Researcher: The target is UPF0102 protein Tph_c10340, from the Terrabacteria group: MGSARSVGLRGEELALSFLSRLGYHLLEKNYRCRLGEIDLIMKDGQNLVFIEVKTRRSDSYGAPQEAVGPLKQAKIRKLARYYLMTKGIREQQVRFDVVAIRFGGGKYHIEHLKGVF

The starting nanobody, numbered sequentially along its chain, is: DVQLVESGGGLVQAGGSLRLSCAASGFTSSDTLFYWGRQAPGKGREWVSGIFLIDNLTAYASSVKGRFTISRDNAKNTLYLQMNNLKPEDTALYYCARFSGSGGFRDYWGQGTQVTVSS

The two are predicted to dock like this:
């Protein structure tokens, strides 16, 4: 019996691999709690980085920025504070990144948007 | 600067109740998470309960869920923790804290208030 992979799962794996090569260290993959989910939580030096991974097809090519809407931004910020509280972290620089991945023509393109919210 | 002053601690028998207060001063943004933590003798800090200012959504550690209730009074800028059915293992220094801001931040917390539950 073969396995199947969703585009979203492949996108998260690509984002993780890309950021790991840049020296980021993984803390949480697919963090979930009662308040919601965060795709990746990683360390980049002194920064605790909360990462939203967005994937899309080539027919979205040329569309505007891979922005995270205001409601999702607020949710991620809320989850970040919840995460820090539950880990007992008193002082921490945080950052919110988007990794946008476009698939098309058997290829992919990664765009890393640091500190976009 | 931000100041947080806890009060309401004391000695209480197991099964009893206490209400803690935290008076906050300084600016508070709508994205603030206020919370209570505690530290028992010889143990690390643990979170107890938090409340998000923007929508009053509450969260509780599993050890206190159903027994403790967090609330706040916006007019008085005061955070409360109602503690019912207290157990000896609830004995700790209780402190309130807050997270606010969108970038790098630190929590602020006071000296704490002692809660001692006798068996």
């Amino acid at each position: 019996m073969g396995s199947a992979r969703s585009v979203g799962l492949r996108g998260e794996e690509l984002a993780l691999s890309f950021l790991s090569r840049l020296g980021y260290h993984l803390l949480e993959k697919n963090y979930r709690c009662r308040l919601g989910e965060i795709d990746l939580i990683m360390k980049d030096g002194q920064n605790l980085v909360f990462i939203e991974v967005k994937t899309r097809r080539s027919d979205s090519y040329g569309a505007p920025q891979e922005a995270v809407g205001p409601l999702k931004q607020a949710k991620i910020r809320k989850l970040a504070r919840y995460y820090l509280m539950t880990k007992g972290i008193r002082e921490q620089q945080v950052r919110f990144d988007v990794v946008a991945i476009r698939f098309g023509g058997g290829k992919y393109h990664i765009e890393h948007l640091k500190g976009v919210f | 600067d931000v100041q947080l002053v806890e009060s309401g601690g004391g000695l209480v028998q197991a099964g009893g109740s206490l209400r803690l207060s935290c008076a906050a001063s300084g600016f508070t943004s709508s994205d603030t998470l206020f919370y209570w933590g505690r530290q028992a003798p010889g143990k690390g800090r643990e979170w107890v309960s938090g409340i998000f200012l923007i929508d009053n959504l509450t969260a509780y550690a599993s050890s206190v869920k159903g027994r403790f209730t967090i609330s706040r009074d916006n007019a008085k800028n005061t955070l409360y923790l109602q503690m019912n059915n207290l157990k000896p293992e609830d004995t700790a220094l209780y402190y309130c804290a807050r997270f606010s801001g969108s970038g790098g931040f630190r929590d602020y917390w006071g000296q704490g208030t002692q809660v001692t539950v006798s068996s």

Modeller: Every structure and effect described here comes from computational prediction, not measurement.

Researcher: In the binder's CDR3, G104 only grazes target Q92, Q93 and V94. Would G104Y make the complex more or less stable?

Modeller: More stable, by prediction, so this becomes the working design. The tyrosine hydrogen-bonds to target E91 and lies along E91, Q92 and Q93, probably covering surface that glycine, with no side chain, leaves bare.

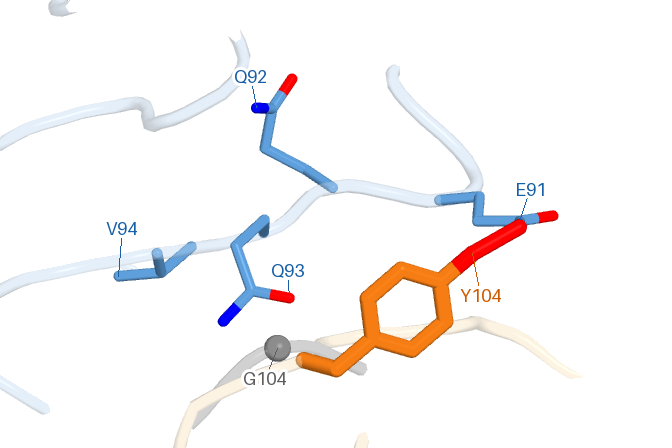
G104Y, with the old residue gray, the new one orange, and target E91 to V94 blue. Only one of the repeated predictions is pictured each time, with dashes for its possible hydrogen bonds; the text follows the consensus of the predictions, so the two can differ.

Researcher: In CDR1, D31 forms a salt bridge with target R81, and L33 rests against R81 and M85. Is D31E+L33V a better binder than the working design?

Modeller: No, it is predicted to be poorer. Both new residues keep those partners, so the contacts offer no clear explanation.

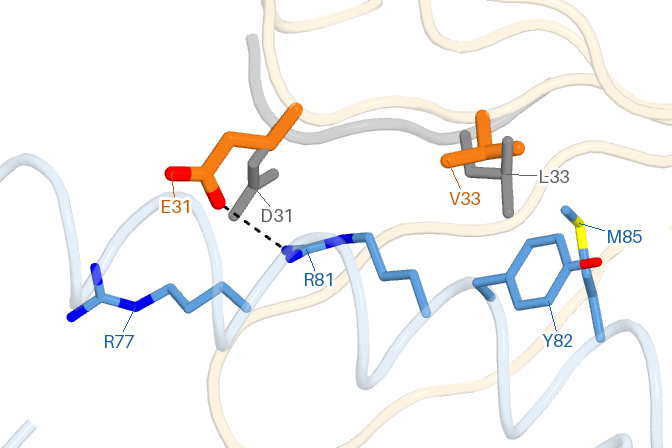
D31E+L33V beside target R77, R81, Y82 and M85.

Researcher: D31E+Y35A changes that same aspartate and a tyrosine touching target M85. Does it weaken or strengthen the association?

Modeller: It weakens it in the model. E31 pairs with both target R77 and R81, and A35 still reaches M85. Losing the ring may cost more than the extra salt bridge supplies, but neither substitution is isolated.

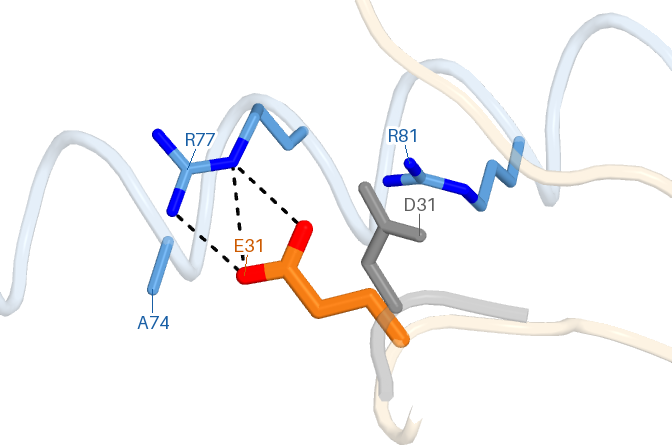
D31E beside target A74, R77 and R81.

Researcher: D55 in CDR2 pairs with target K78, and S102 in CDR3 makes a backbone hydrogen bond to target R77. How stable would the complex be with D55Q+S102W?

Modeller: Far less stable, as computed, with no reliable placement of the binder. Removing the charge opposite K78 or crowding the loop with tryptophan could be responsible.

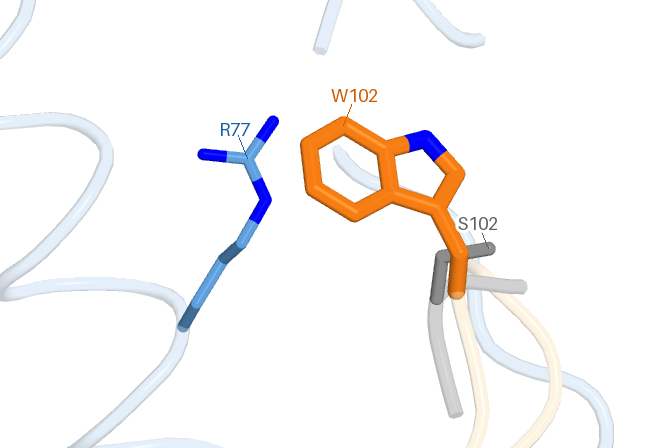
S102W beside target R77.

Researcher: D107 in CDR3 holds target R90 through a salt bridge and a hydrogen bond between backbones. Is the D107S version a better binder?

Modeller: No, predicted binding is on par, and D107 stays. Serine keeps the backbone bond and adds a hydrogen bond to R90's backbone, which may offset the lost salt bridge.

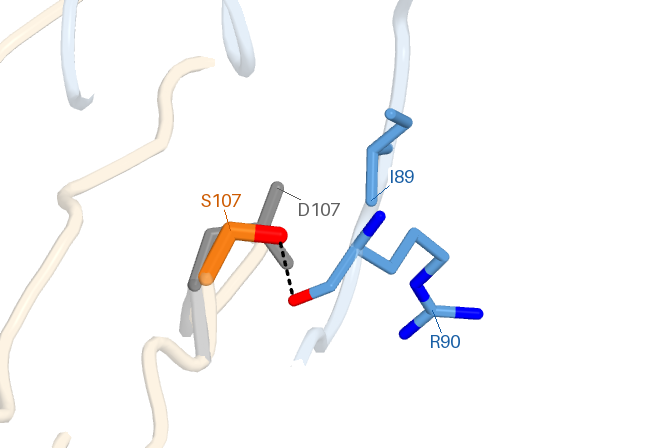
D107S beside target I89 and R90.

Researcher: Binder G103 bonds through its backbone to target Q93 and V94, while binder F105 sits against R81, L84 and V94. Does G103F+F105Y weaken or strengthen binding?

Modeller: Neither, in the prediction. The backbone pairings with target V94 and Q92 persist, the Q93 bond goes, and Y105 gains a hydrogen bond to R81. These changes may cancel out.

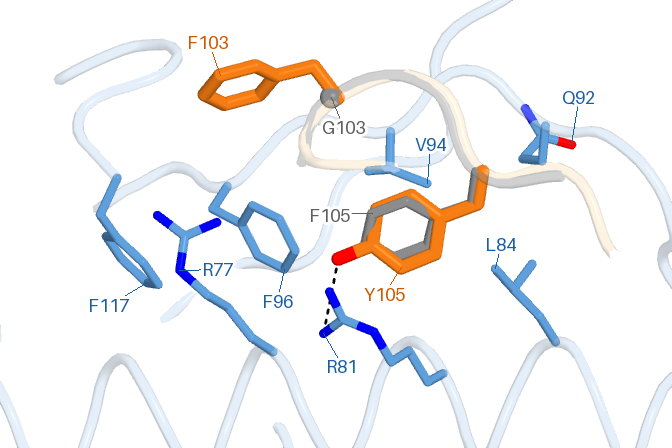
G103F+F105Y with target residues including R81, L84, Q92 and V94.

Researcher: G50 in CDR2 just brushes target M85, and binder Y104 covers target E91 to Q93. Would G50I+Y104D raise or lower stability?

Modeller: Predicted stability falls sharply. I50 meets target Y82 and M85, but the binder shifts, its D31 loses target R81, and D104 finds no lasting partner. Added bulk may displace the binder, or target E91 may repel the aspartate.

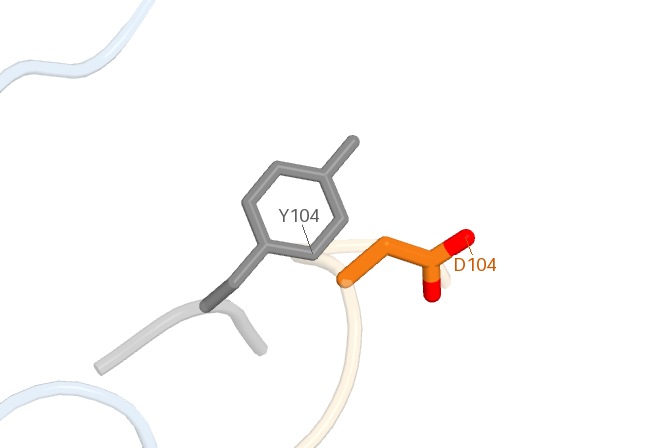
Y104D, with the earlier binder superimposed on the new pose and no target residue near enough to draw.

Researcher: F99 in CDR3 contacts target L84, M85 and R90. Does F99D+D107S, which also removes the salt bridge to R90, give a better binder?

Modeller: No, it is modelled as level with the working design. D99 forms a salt bridge with target R81, and S107 bonds to R90's backbone. The new charge pair plausibly compensates for lost hydrophobic contact.

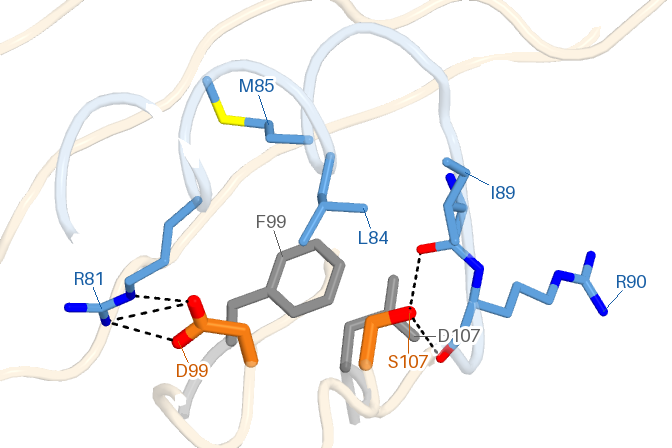
F99D+D107S with target R81, L84, M85, I89 and R90.

Researcher: F52 in CDR2 leans on target L35 and K78. Does F52I weaken or strengthen the association?

Modeller: It greatly weakens the predicted association, leaving no dependable binding arrangement. The flat ring probably fits against the leucine and the lysine's hydrocarbon stem in a way branched isoleucine cannot.

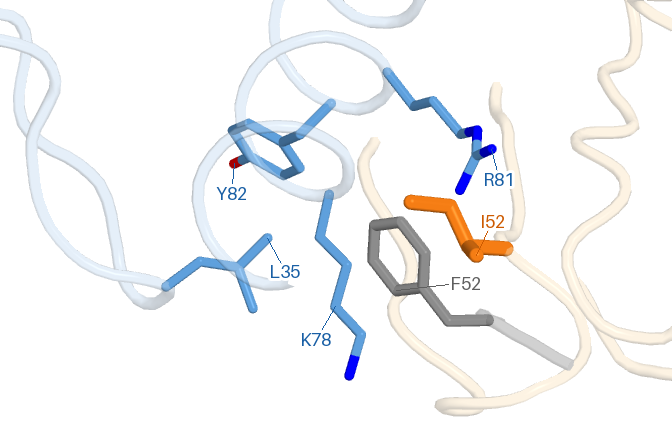
F52I beside target L35, K78, R81 and Y82.

Researcher: Y35R+F52W replaces that same ring and the binder tyrosine on target M85. Would the complex be more or less stable?

Modeller: Much less stable, by prediction. W52 lies on target R81, L84 and M85 instead, while binder R35 reaches target G88 and the I89 backbone. This rearrangement suggests the original fit cannot accommodate the pair, even with position 52 still aromatic.

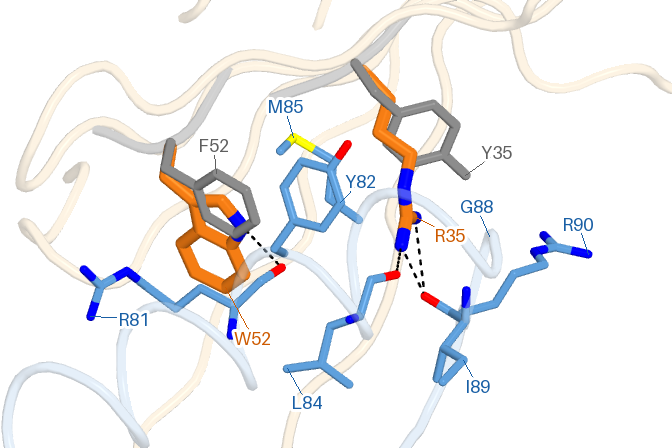
Y35R+F52W near target R81, L84, M85, G88 and I89, with the earlier binder superimposed on the new pose.

Researcher: Two CDR3 glycines make backbone hydrogen bonds, G101 to target R81 and G103 to target Q93 and V94. Does G101E+G103L bind better?

Modeller: No, the prediction is about equal. E101 hardly reaches R81, and L103 has no consistent contact, so those bonds may be dispensable.

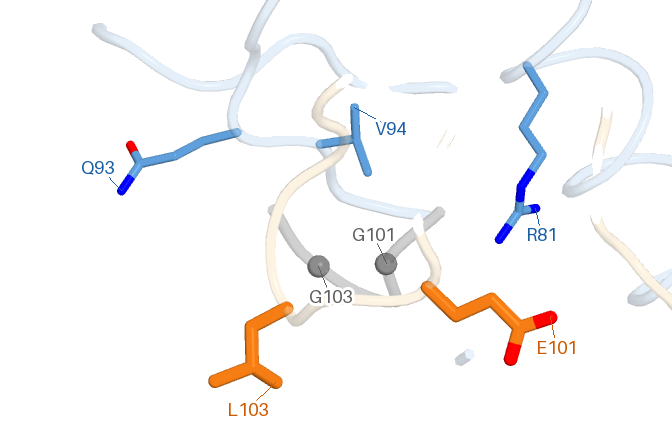
G101E+G103L beside target R81, Q93 and V94.

Researcher: Binder S102 bonds to target R77, and binder F105 nestles against R81, L84 and V94. Does S102I+F105Q loosen or tighten the association?

Modeller: It loosens it greatly in the model, and the binder's position becomes uncertain. Polar glutamine probably suits that hydrophobic patch poorly, although a bulkier residue at 102 may also contribute.

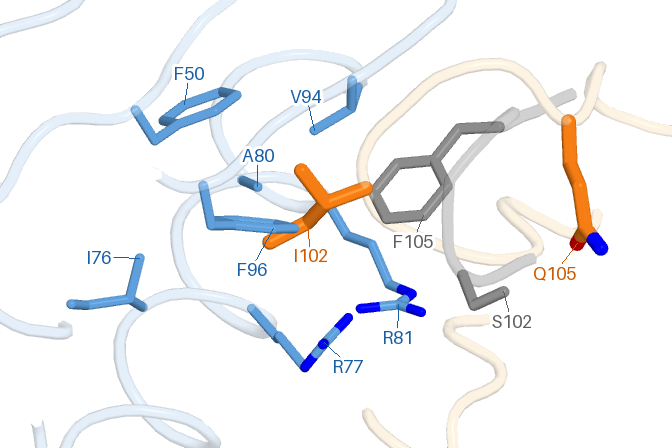
S102I+F105Q superimposed on the working design's pose, near target R77, A80, R81, V94 and F96.

Researcher: Binder F99 touches target L84, M85 and R90, and binder F105 touches R81, L84 and V94. Would F99L+F105I make the complex more or less stable?

Modeller: More stable, as computed, and both join G104Y in the working design. L99 contacts target R81, L84 and M85, while I105 keeps its predecessor's partners. Smaller aliphatic side chains may fit together better around L84, though neither earns the credit alone. The gain comes despite binder D107 losing its salt bridge.

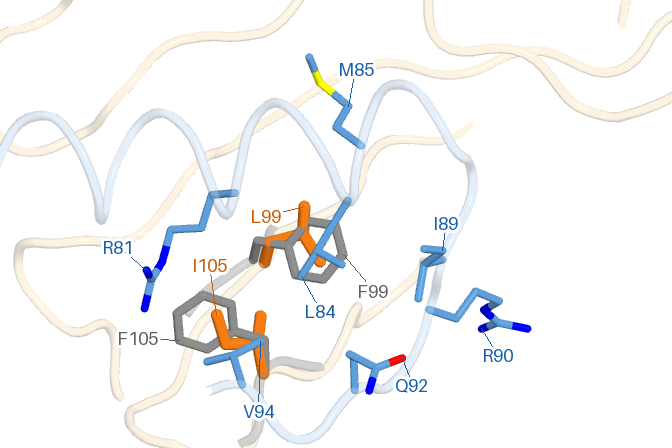
F99L+F105I with target residues including R81, L84, M85 and V94.

Researcher: A59 in CDR2 touches target Y82, and binder Y104 lies along target E91 to Q93. Is A59Q+Y104Q a better binder than the new working design?

Modeller: No, they are predicted to be comparable, so neither substitution is kept. Q59 contacts target L35 and Y82. Q104 keeps the E91 hydrogen bond and Q93 contact, suggesting a ring is not essential there.

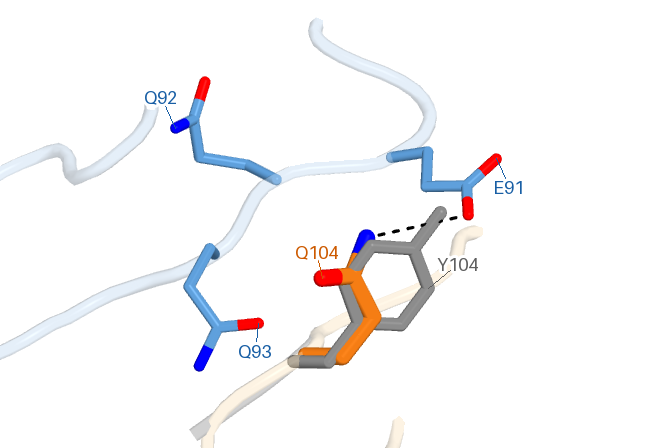
Y104Q beside target E91, Q92 and Q93.

Researcher: Binder D107 still rests on target R90 and pairs with its backbone. Does D107W weaken or strengthen binding?

Modeller: It weakens predicted binding. Tryptophan spreads over target G88, I89 and R90 and bonds to I89's backbone, but the R90 backbone pairing disappears. Binder L99 also loses target M85, and I105 loses R81, so the bulk probably unseats the loop.

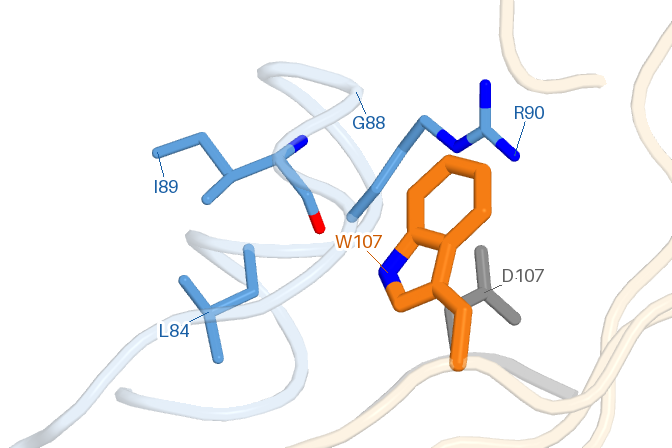
D107W beside target L84, G88, I89 and R90.

Researcher: Binder L33 sits on target R81 and M85, and binder G103 pairs with the V94 backbone. What would L33I+G103Y do to stability?

Modeller: The modelled complex is far less stable. Those contacts survive, and Y103 adds target F96 and F117, so the contacts do not account for the drop.

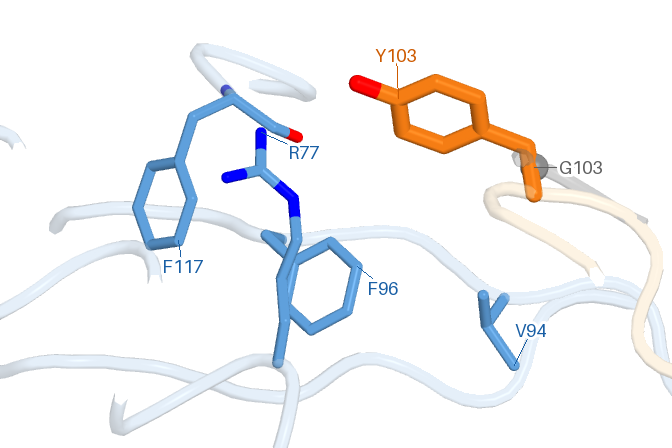
G103Y beside target R77, V94, F96 and F117.

Researcher: L33V+F52I alters the leucine on target R81 and M85 and the ring on target L35 and K78. Is it a better binder?

Modeller: No, it is predicted to be much poorer, with no trustworthy placement. F52I alone has a similar effect, so valine's share is unclear.

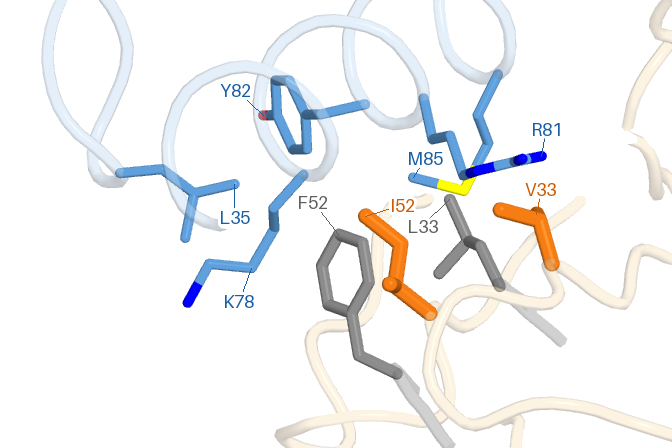
L33V+F52I with target L35, K78, R81, Y82 and M85.

Researcher: Does L33I by itself, at that contact with target R81 and M85, weaken or strengthen the association?

Modeller: It weakens it severely in the prediction, and no convincing arrangement emerges. Isoleucine, like valine, branches next to the backbone, which may spoil the fit against the target helix. That agrees with the decline in every variant carrying either at 33.

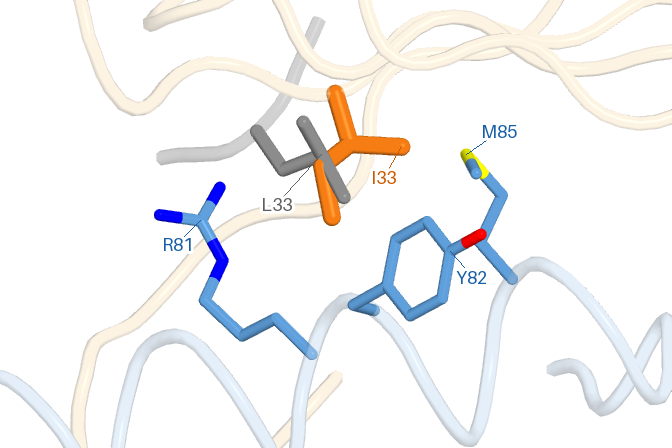
L33I beside target R81, Y82 and M85.

Researcher: Which design is best overall?

Modeller: G104Y+F99L+F105I is predicted to bind far better than the start, with moderate confidence in its interface: DVQLVESGGGLVQAGGSLRLSCAASGFTSSDTLFYWGRQAPGKGREWVSGIFLIDNLTAYASSVKGRFTISRDNAKNTLYLQMNNLKPEDTALYYCARLSGSGYIRDYWGQGTQVTVSS

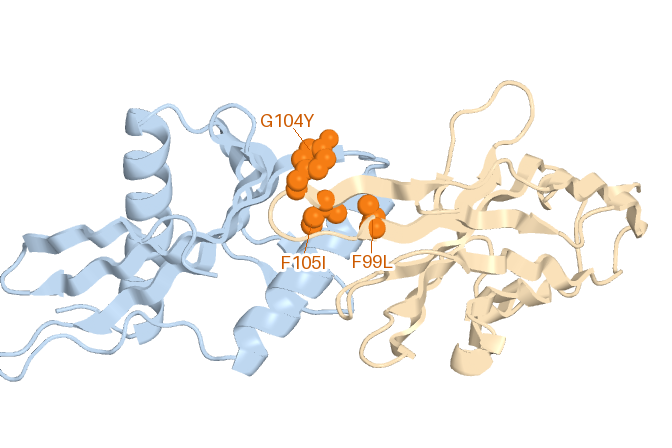
The final complex, with the target pale blue, the binder pale orange, and G104Y, F99L and F105I as orange spheres.

Researcher: What does this target want from a binder?

Modeller: The predictions favor closely fitted hydrophobic side chains around the target helix bearing R81, L84 and M85: leucine at binder position 33, and leucine at 99 together with isoleucine at 105. They also favor phenylalanine at 52 against target L35 and K78, and a hydrogen-bonding side chain at 104, tyrosine or perhaps glutamine, along target E91 to Q93. Around these, binder D31, D55 and R106 complement target R81, K78 and E91, while the CDR3 backbone pairs with target R90, Q92 and V94. The charge at binder 107 appears optional.

They argue against isoleucine at 33 or 52 and tryptophan at 107. Less certainly, since the evidence comes from paired substitutions, they disfavor valine at 33, replacing binder D31, Y35 or D55, added bulk at 50, 52 or 102, aspartate at 104 and glutamine at 105.